Scientist: What surface does this minibinder cover on its target, the beta subunit of an aromatic-ring-hydroxylating dioxygenase from Sulfolobaceae?

The target sequence is: MSSQRVLKEEIENFIYREMRLLDEKRYQEWLDLFSDDGVYWIPRWISENNIVENPEDDLNILYLDKSRLEIYIKRILTGMAYTYEPHARTTRLVSNILIGEHTTEDNIQVLCKFIMNMFRAQPHELYGPRMQETLSGDIEYRLKRVNGGFKIKLKKIVLINEPIVGGQIYVI

The 75-residue starting binder is: GKTVFQQLIEAFEEAKKNGDEKKAAIIQLLIQAIQTDFELAEVAEKSSSFEEVAKLAAKKGFLDAAGDLNYLLNN

Folding the sequences together gives this model.
Amino acid sequence: MSSQRVLKEEIENFIYREMRLLDEKRYQEWLDLFSDDGVYWIPRWISENNIVENPEDDLNILYLDKSRLEIYIKRILTGMAYTYEPHARTTRLVSNILIGEHTTEDNIQVLCKFIMNMFRAQPHELYGPRMQETLSGDIEYRLKRVNGGFKIKLKKIVLINEPIVGGQIYVI
Amino acid sequence: GKTVFQQLIEAFEEAKKNGDEKKAAIIQLLIQAIQTDFELAEVAEKSSSFEEVAKLAAKKGFLDAAGDLNYLLNN
Repeated sequence: MSSQRVLKEEIENFIYREMRLLDEKRYQEWLDLFSDDGVYWIPRWISENNIVENPEDDLNILYLDKSRLEIYIKRILTGMAYTYEPHARTTRLVSNILIGEHTTEDNIQVLCKFIMNMFRAQPHELYGPRMQETLSGDIEYRLKRVNGGFKIKLKKIVLINEPIVGGQIYVI
Repeated sequence: GKTVFQQLIEAFEEAKKNGDEKKAAIIQLLIQAIQTDFELAEVAEKSSSFEEVAKLAAKKGFLDAAGDLNYLLNN
């Protein structure tokens, strides 16, 4: 078995676990997967064919370092947020996992596709009736190998839809 | 009516269109502050304009009151 095959299997298992943590709403364990310099980034579509390329120079749906991501999650958990998370039932499917050609142990590029289904079982004054929504798109991870696994240096999510900055945001 | 976020997004786009990079940067800072501060988020949900949120952001130290806040509100 080649070292590339073993590495890919390890990465697949890591990503499946990361998605499971989110579906099971184990947010502290999920946050712990991020390195201290980790970044969570959902760029905005700025035209039909272009997303934000430099997150420092334009508006993003979210562009959060680890400490800000932690606050964002706590805000959702305290019930001040009018979002589907943590109140929605979710399933996350990930596929088409590819490891980038120019990876190092400190910066492993992983590209994949995802589908996330969400069902709000209770109606919400701001977010509407009992209904199911689907999000999908591309994820780019940048992973760092550590003893016993990986840490996330970057989770970049490019959605096929155009959610509004500051609108209802899911943890994807 | 328009939410505080909708107002700020529109103001950001207008600033970029007009080449006002200073205003665009201030608006970006304010949006990030609202996304990551419990009190600002609550006020933004309840406010009809971004002025109240921007003033609170300056009071909390996210914006410089004499420079950034003043520039944002008067330009």

Colleague: The modelled site spans helices, strands and loops, mixing hydrophobic side chains with acidic and basic ones. All structures and outcomes are computed rather than measured, with each change in binding judged by how a structure prediction model scores the variant's interface. The starting design, which has no reliable placement on the target, is our first reference, meaning the best design so far.

Scientist: What happens with I9→E in the binder's first helix and I34→R in its second?

Colleague: That variant is inferior by the score. Both substitutions trade a hydrophobic side chain for a charged one, but neither design docks convincingly, so contacts cannot explain the result.

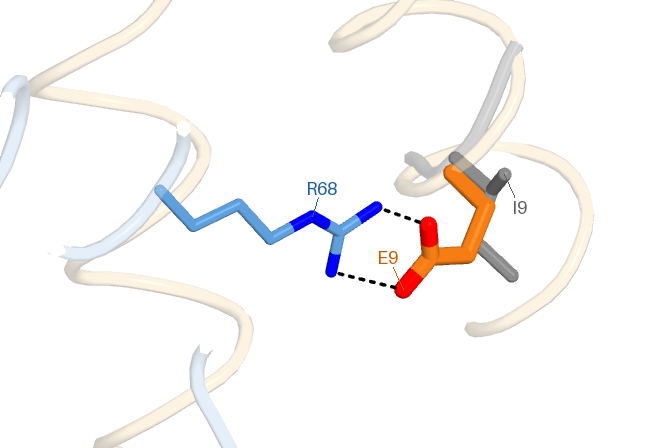
I9→E near target R68, with the old binder overlaid on the new pose, the old side chain gray, the new one orange and target residues blue. Here and below, any dashes link polar atoms that lie close in one sampled model; the discussion ignores those that don't recur across predictions.

Scientist: How about K16→Y in the first helix with Q35→W in the second?

Colleague: By the score, it is inferior to the reference. Aromatic rings offer more surface to bury, yet the binder's position remains uncertain.

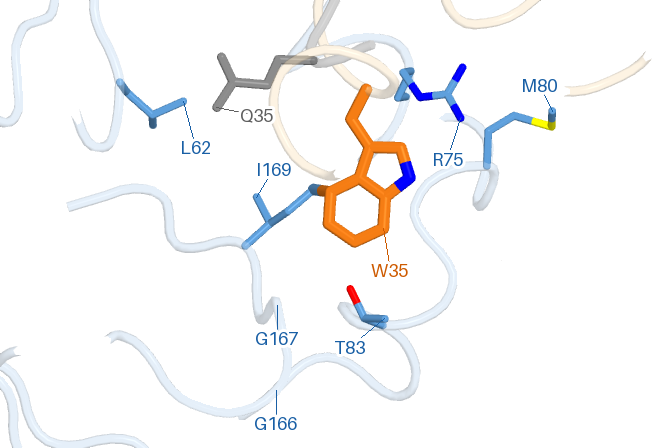
Q35→W with target residues including L62, R75, M80 and I169.

Scientist: And Q28→E with Q35→E, both in the second helix?

Colleague: This pair also scores as inferior. Two neutral amides become negative charges of similar size, with no dependable contacts before or after to show why that matters.

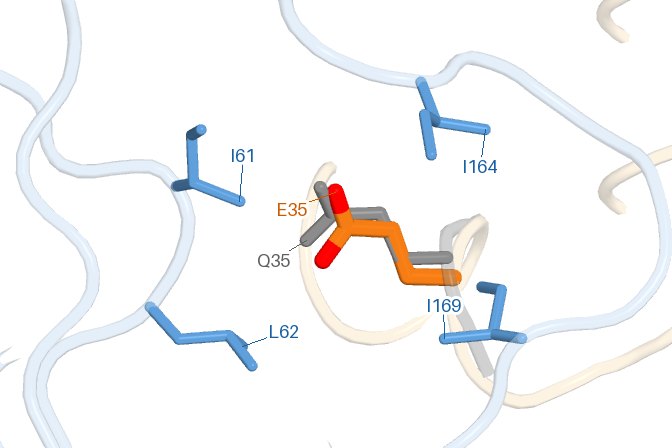
Q35→E with target I61, L62, I164 and I169, the old binder overlaid on the new pose.

Scientist: What do F5→W in the first helix and A41→V in the third do?

Colleague: They give an inferior score. Both enlarge a hydrophobic side chain, but the binder still finds no settled place on the target.

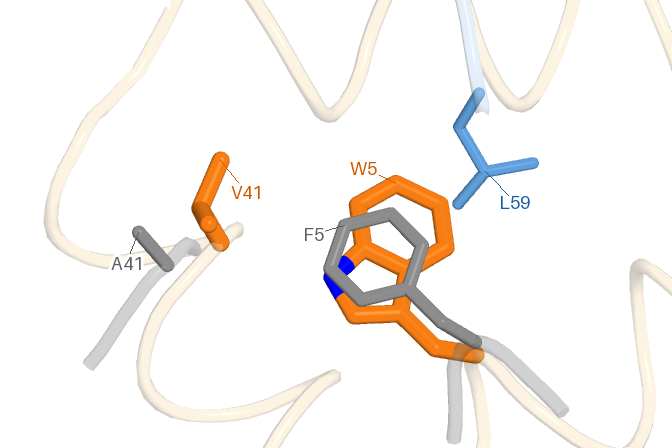
F5→W and A41→V with target L59, the old binder overlaid on the new pose.

Scientist: What about F12→G and F38→T, in those same two helices?

Colleague: The result is inferior by the score. Two aromatic rings are lost, and glycine tends to destabilize helices, though the docking is too uncertain to identify a cause.

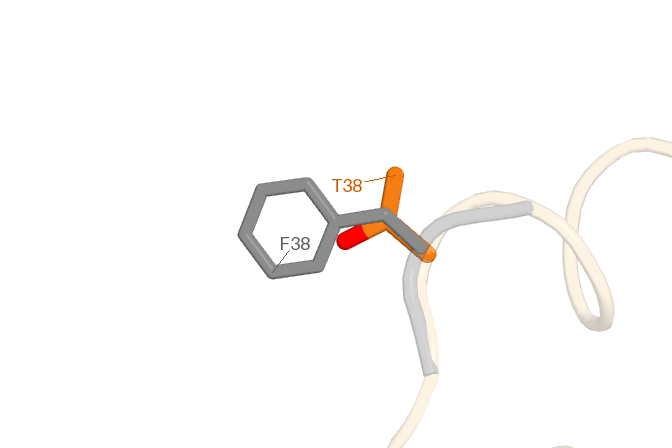
F38→T, with the old binder overlaid on the new pose and no target residue near enough to draw.

Scientist: And F12→M alone?

Colleague: It too is inferior, so the starting design remains the reference. Both variants lacking this ring fall behind, which suggests phenylalanine is useful here, but there are no trustworthy contacts to confirm it.

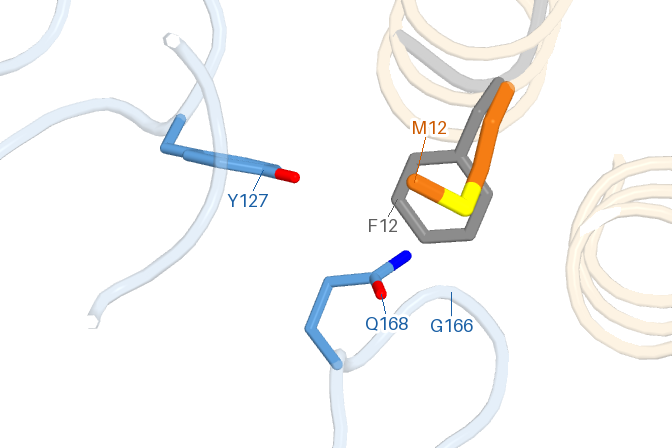
F12→M with target Y127, G166 and Q168, the old binder overlaid on the new pose.

Scientist: What comes of K16→R in the first helix with I31→Y in the second?

Colleague: This variant is superior by the score and becomes the reference, carrying both substitutions forward. The previously unplaced binder now has a defined position. Its R16 hydrogen-bonds to the backbone of target D57, while its Y31 rests against target L59 and hydrogen-bonds to the backbone of N60. Tyrosine seems suited to this loop, offering a ring for the leucine and a hydroxyl for the backbone, although this comparison cannot divide the credit between the substitutions.

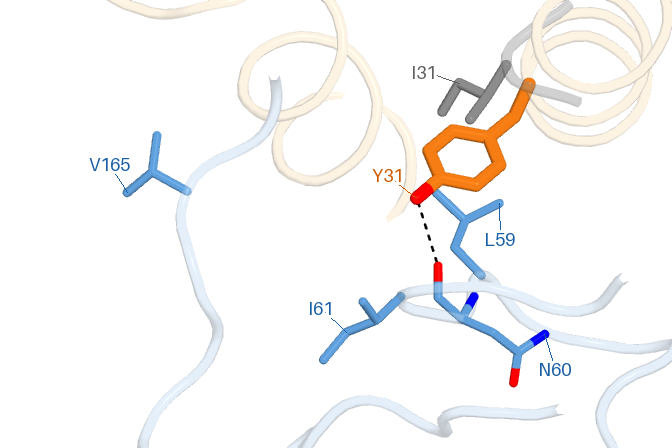
I31→Y with target L59, N60, I61 and V165.

Scientist: From there, what about R16→K with A41→G?

Colleague: The score is essentially unchanged, and neither is kept. The hydrogen bond from binder R16 gives way to a lysine that only grazes target D57. Binder position 41 brushes target R75 as either alanine or glycine. Unless the substitutions offset each other, that hydrogen bond appears dispensable.

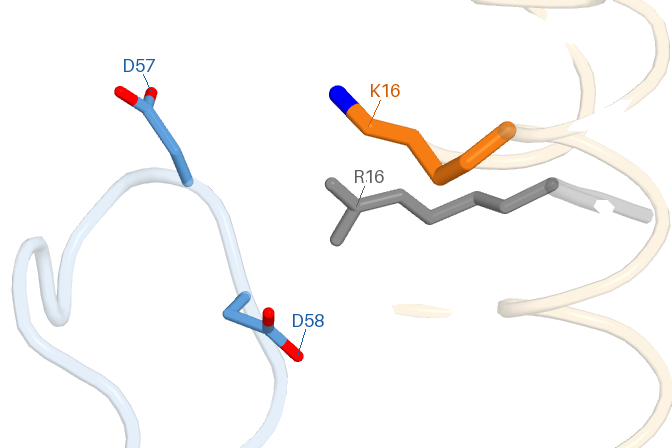
R16→K with target D57 and D58.

Scientist: How does Q6→M in the first helix fare alongside Y31→E?

Colleague: It is far inferior by the score. Binder Q6 has no consistent target contact in the reference, whereas Y31 engages target L59 and N60, and the variant loses its defined placement altogether. Replacing a ring with a charge beside a leucine is the likelier cause, but Q6→M may contribute.

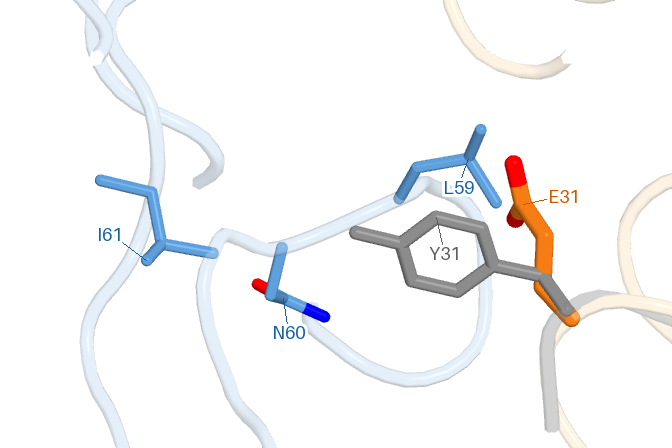
Y31→E with target L59, N60 and I61, the variant overlaid on the earlier pose.

Scientist: And L8→I in the first helix with Q32→K in the second?

Colleague: That scores about level with the reference, which stays. Binder position 8 only skims target L59 either way. Q32 lightly contacts target R68, and K32 puts a like charge near that arginine. Binder I9 also loses its packing against target L59. These changes look unfavorable, so the contacts do not explain the steady score.

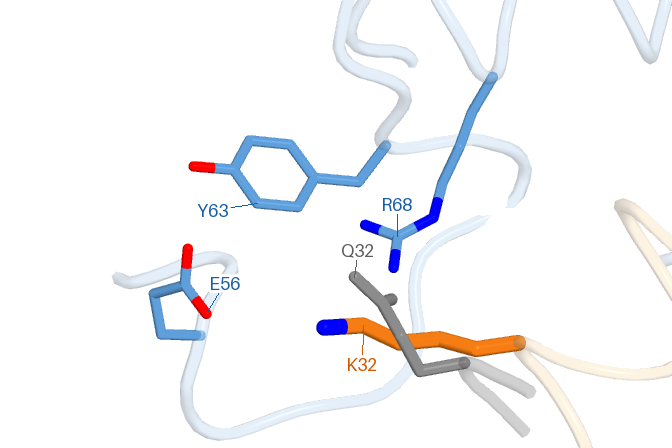
Q32→K with target E56, Y63 and R68.

Scientist: What does Q28→K do by itself?

Colleague: It makes the design superior by the score, and K28 joins the reference. Binder Q28 hydrogen-bonds to the backbones of target E56 and D58 and lies against L59. Lysine keeps the E56 bond and the L59 contact but drops the D58 bond. The gain may instead come from bringing a positive charge to the target's acidic stretch of E56, D57 and D58.

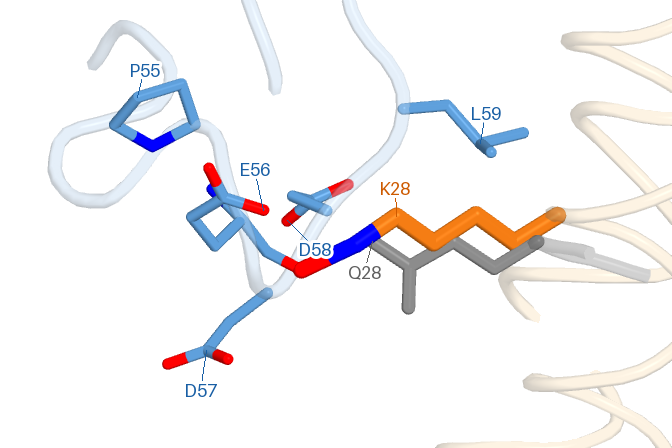
Q28→K with target P55, E56, D57, D58 and L59.

Scientist: What if Q6→M is paired with Y31→L?

Colleague: By the score, that is inferior by a wide margin. In the reference, binder Q6 just reaches target V165, while Y31 nestles against target L59 and N60 and bonds to the N60 backbone. The variant cannot be placed reliably. Leucine lacks both ring and hydroxyl, so hydrophobicity alone may be insufficient, though Q6→M again clouds the attribution.

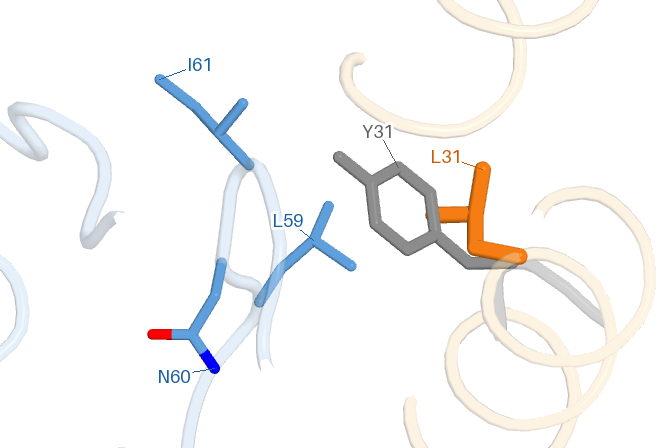
Y31→L with target L59, N60 and I61.

Scientist: And the single substitution Q35→D?

Colleague: Its score is far inferior. Binder Q35 hydrogen-bonds to the backbone of target I61, in a strand, whereas aspartate makes only glancing contacts with target I61, L62, L64, Y72 and R75. Being shorter and unable to donate a hydrogen bond, it probably cannot replace the amide. Elsewhere, binder I9 loses its packing with target L59, and binder R16 loses its bond to target D57 and sits near the like charge of target R44.

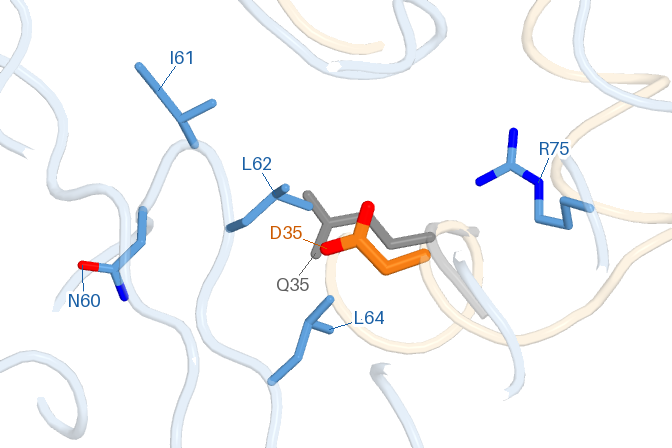
Q35→D with target N60, I61, L62, L64 and R75.

Scientist: What about F5→M in the first helix with E42→Q in the third?

Colleague: The pair is superior by the score, and both enter the reference. Binder F5 lies against target G166, while M5 contacts both V165 and G166. Binder T3 also gains a hydrogen bond to the V165 backbone. Binder E42 has no persistent target contact, and Q42 only grazes target G79. Flexible methionine may fit the target loop better than a rigid ring, but removing the charge at position 42 could also help.

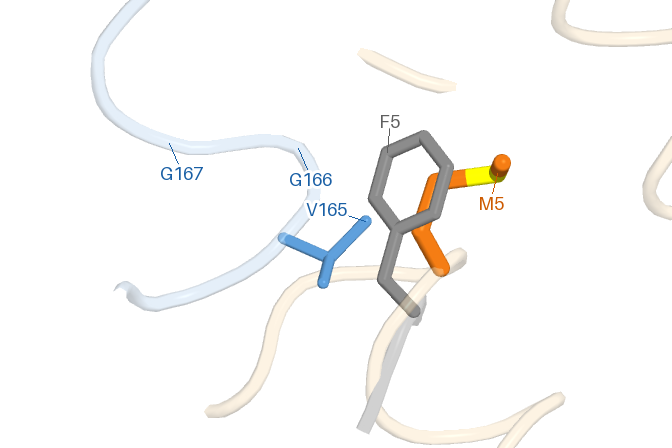
F5→M with target V165, G166 and G167.

Scientist: How does Y31→H compare?

Colleague: It is far inferior by the score and is not kept. Histidine still meets target L59 but loses tyrosine's packing and backbone hydrogen bond at N60. Binder Q35 gains contact with target L62, yet T3 loses its bond to target V165 and M5 its packing there. This variant isolates position 31, and it suggests that tyrosine's longer reach helps seat the binder across both target loops.

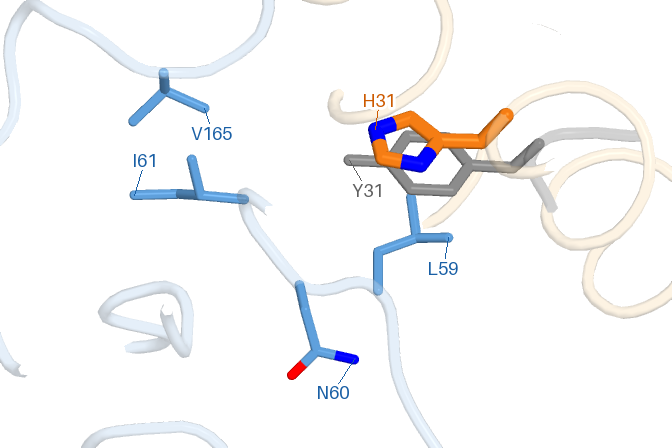
Y31→H with target L59, N60, I61 and V165.

Scientist: Which design is best overall?

Colleague: The one carrying F5→M, K16→R, Q28→K, I31→Y and E42→Q. It is far superior to the start by the score, and its interface is predicted with moderate confidence.

Its sequence is: GKTVMQQLIEAFEEARKNGDEKKAAIIKLLYQAIQTDFELAQVAEKSSSFEEVAKLAAKKGFLDAAGDLNYLLNN

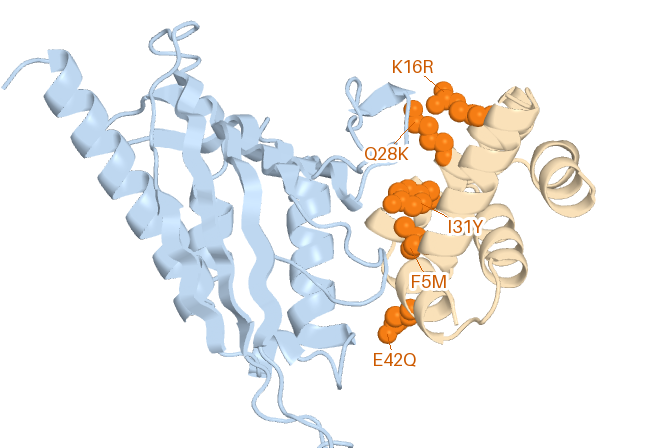
The final complex, with the target pale blue, the binder pale orange and side chains that differ from the start as orange spheres.

Scientist: So what does this target want from a binder?

Colleague: The predictions favor hydrogen bonds to the target's backbone, combined with packing around its L59 and V165. The clearest preferences lie in the binder's second helix: tyrosine at 31 for target L59 and N60, glutamine at 35 for the I61 backbone, and lysine at 28 beside the acidic stretch.

At the target's V165 and G166 loop, the favored design uses a flexible hydrophobic M5, supported only together with Q42, and hydrogen bonds from T3 and Q6. Binder I9 and F12 add hydrophobic cover for target L59. Binder E13 and R16 form salt bridges with target R44 and D58 respectively, although lysine seems tolerable at 16. Binder T36 meets target R68, and F38 and A41 lie against target R75. These supporting contacts are largely untested individually.

The predictions argue most directly against histidine at 31 and aspartate at 35. They also disfavor glutamate or leucine at 31, each seen only alongside Q6→M, and, in the starting design, removing the ring at 12.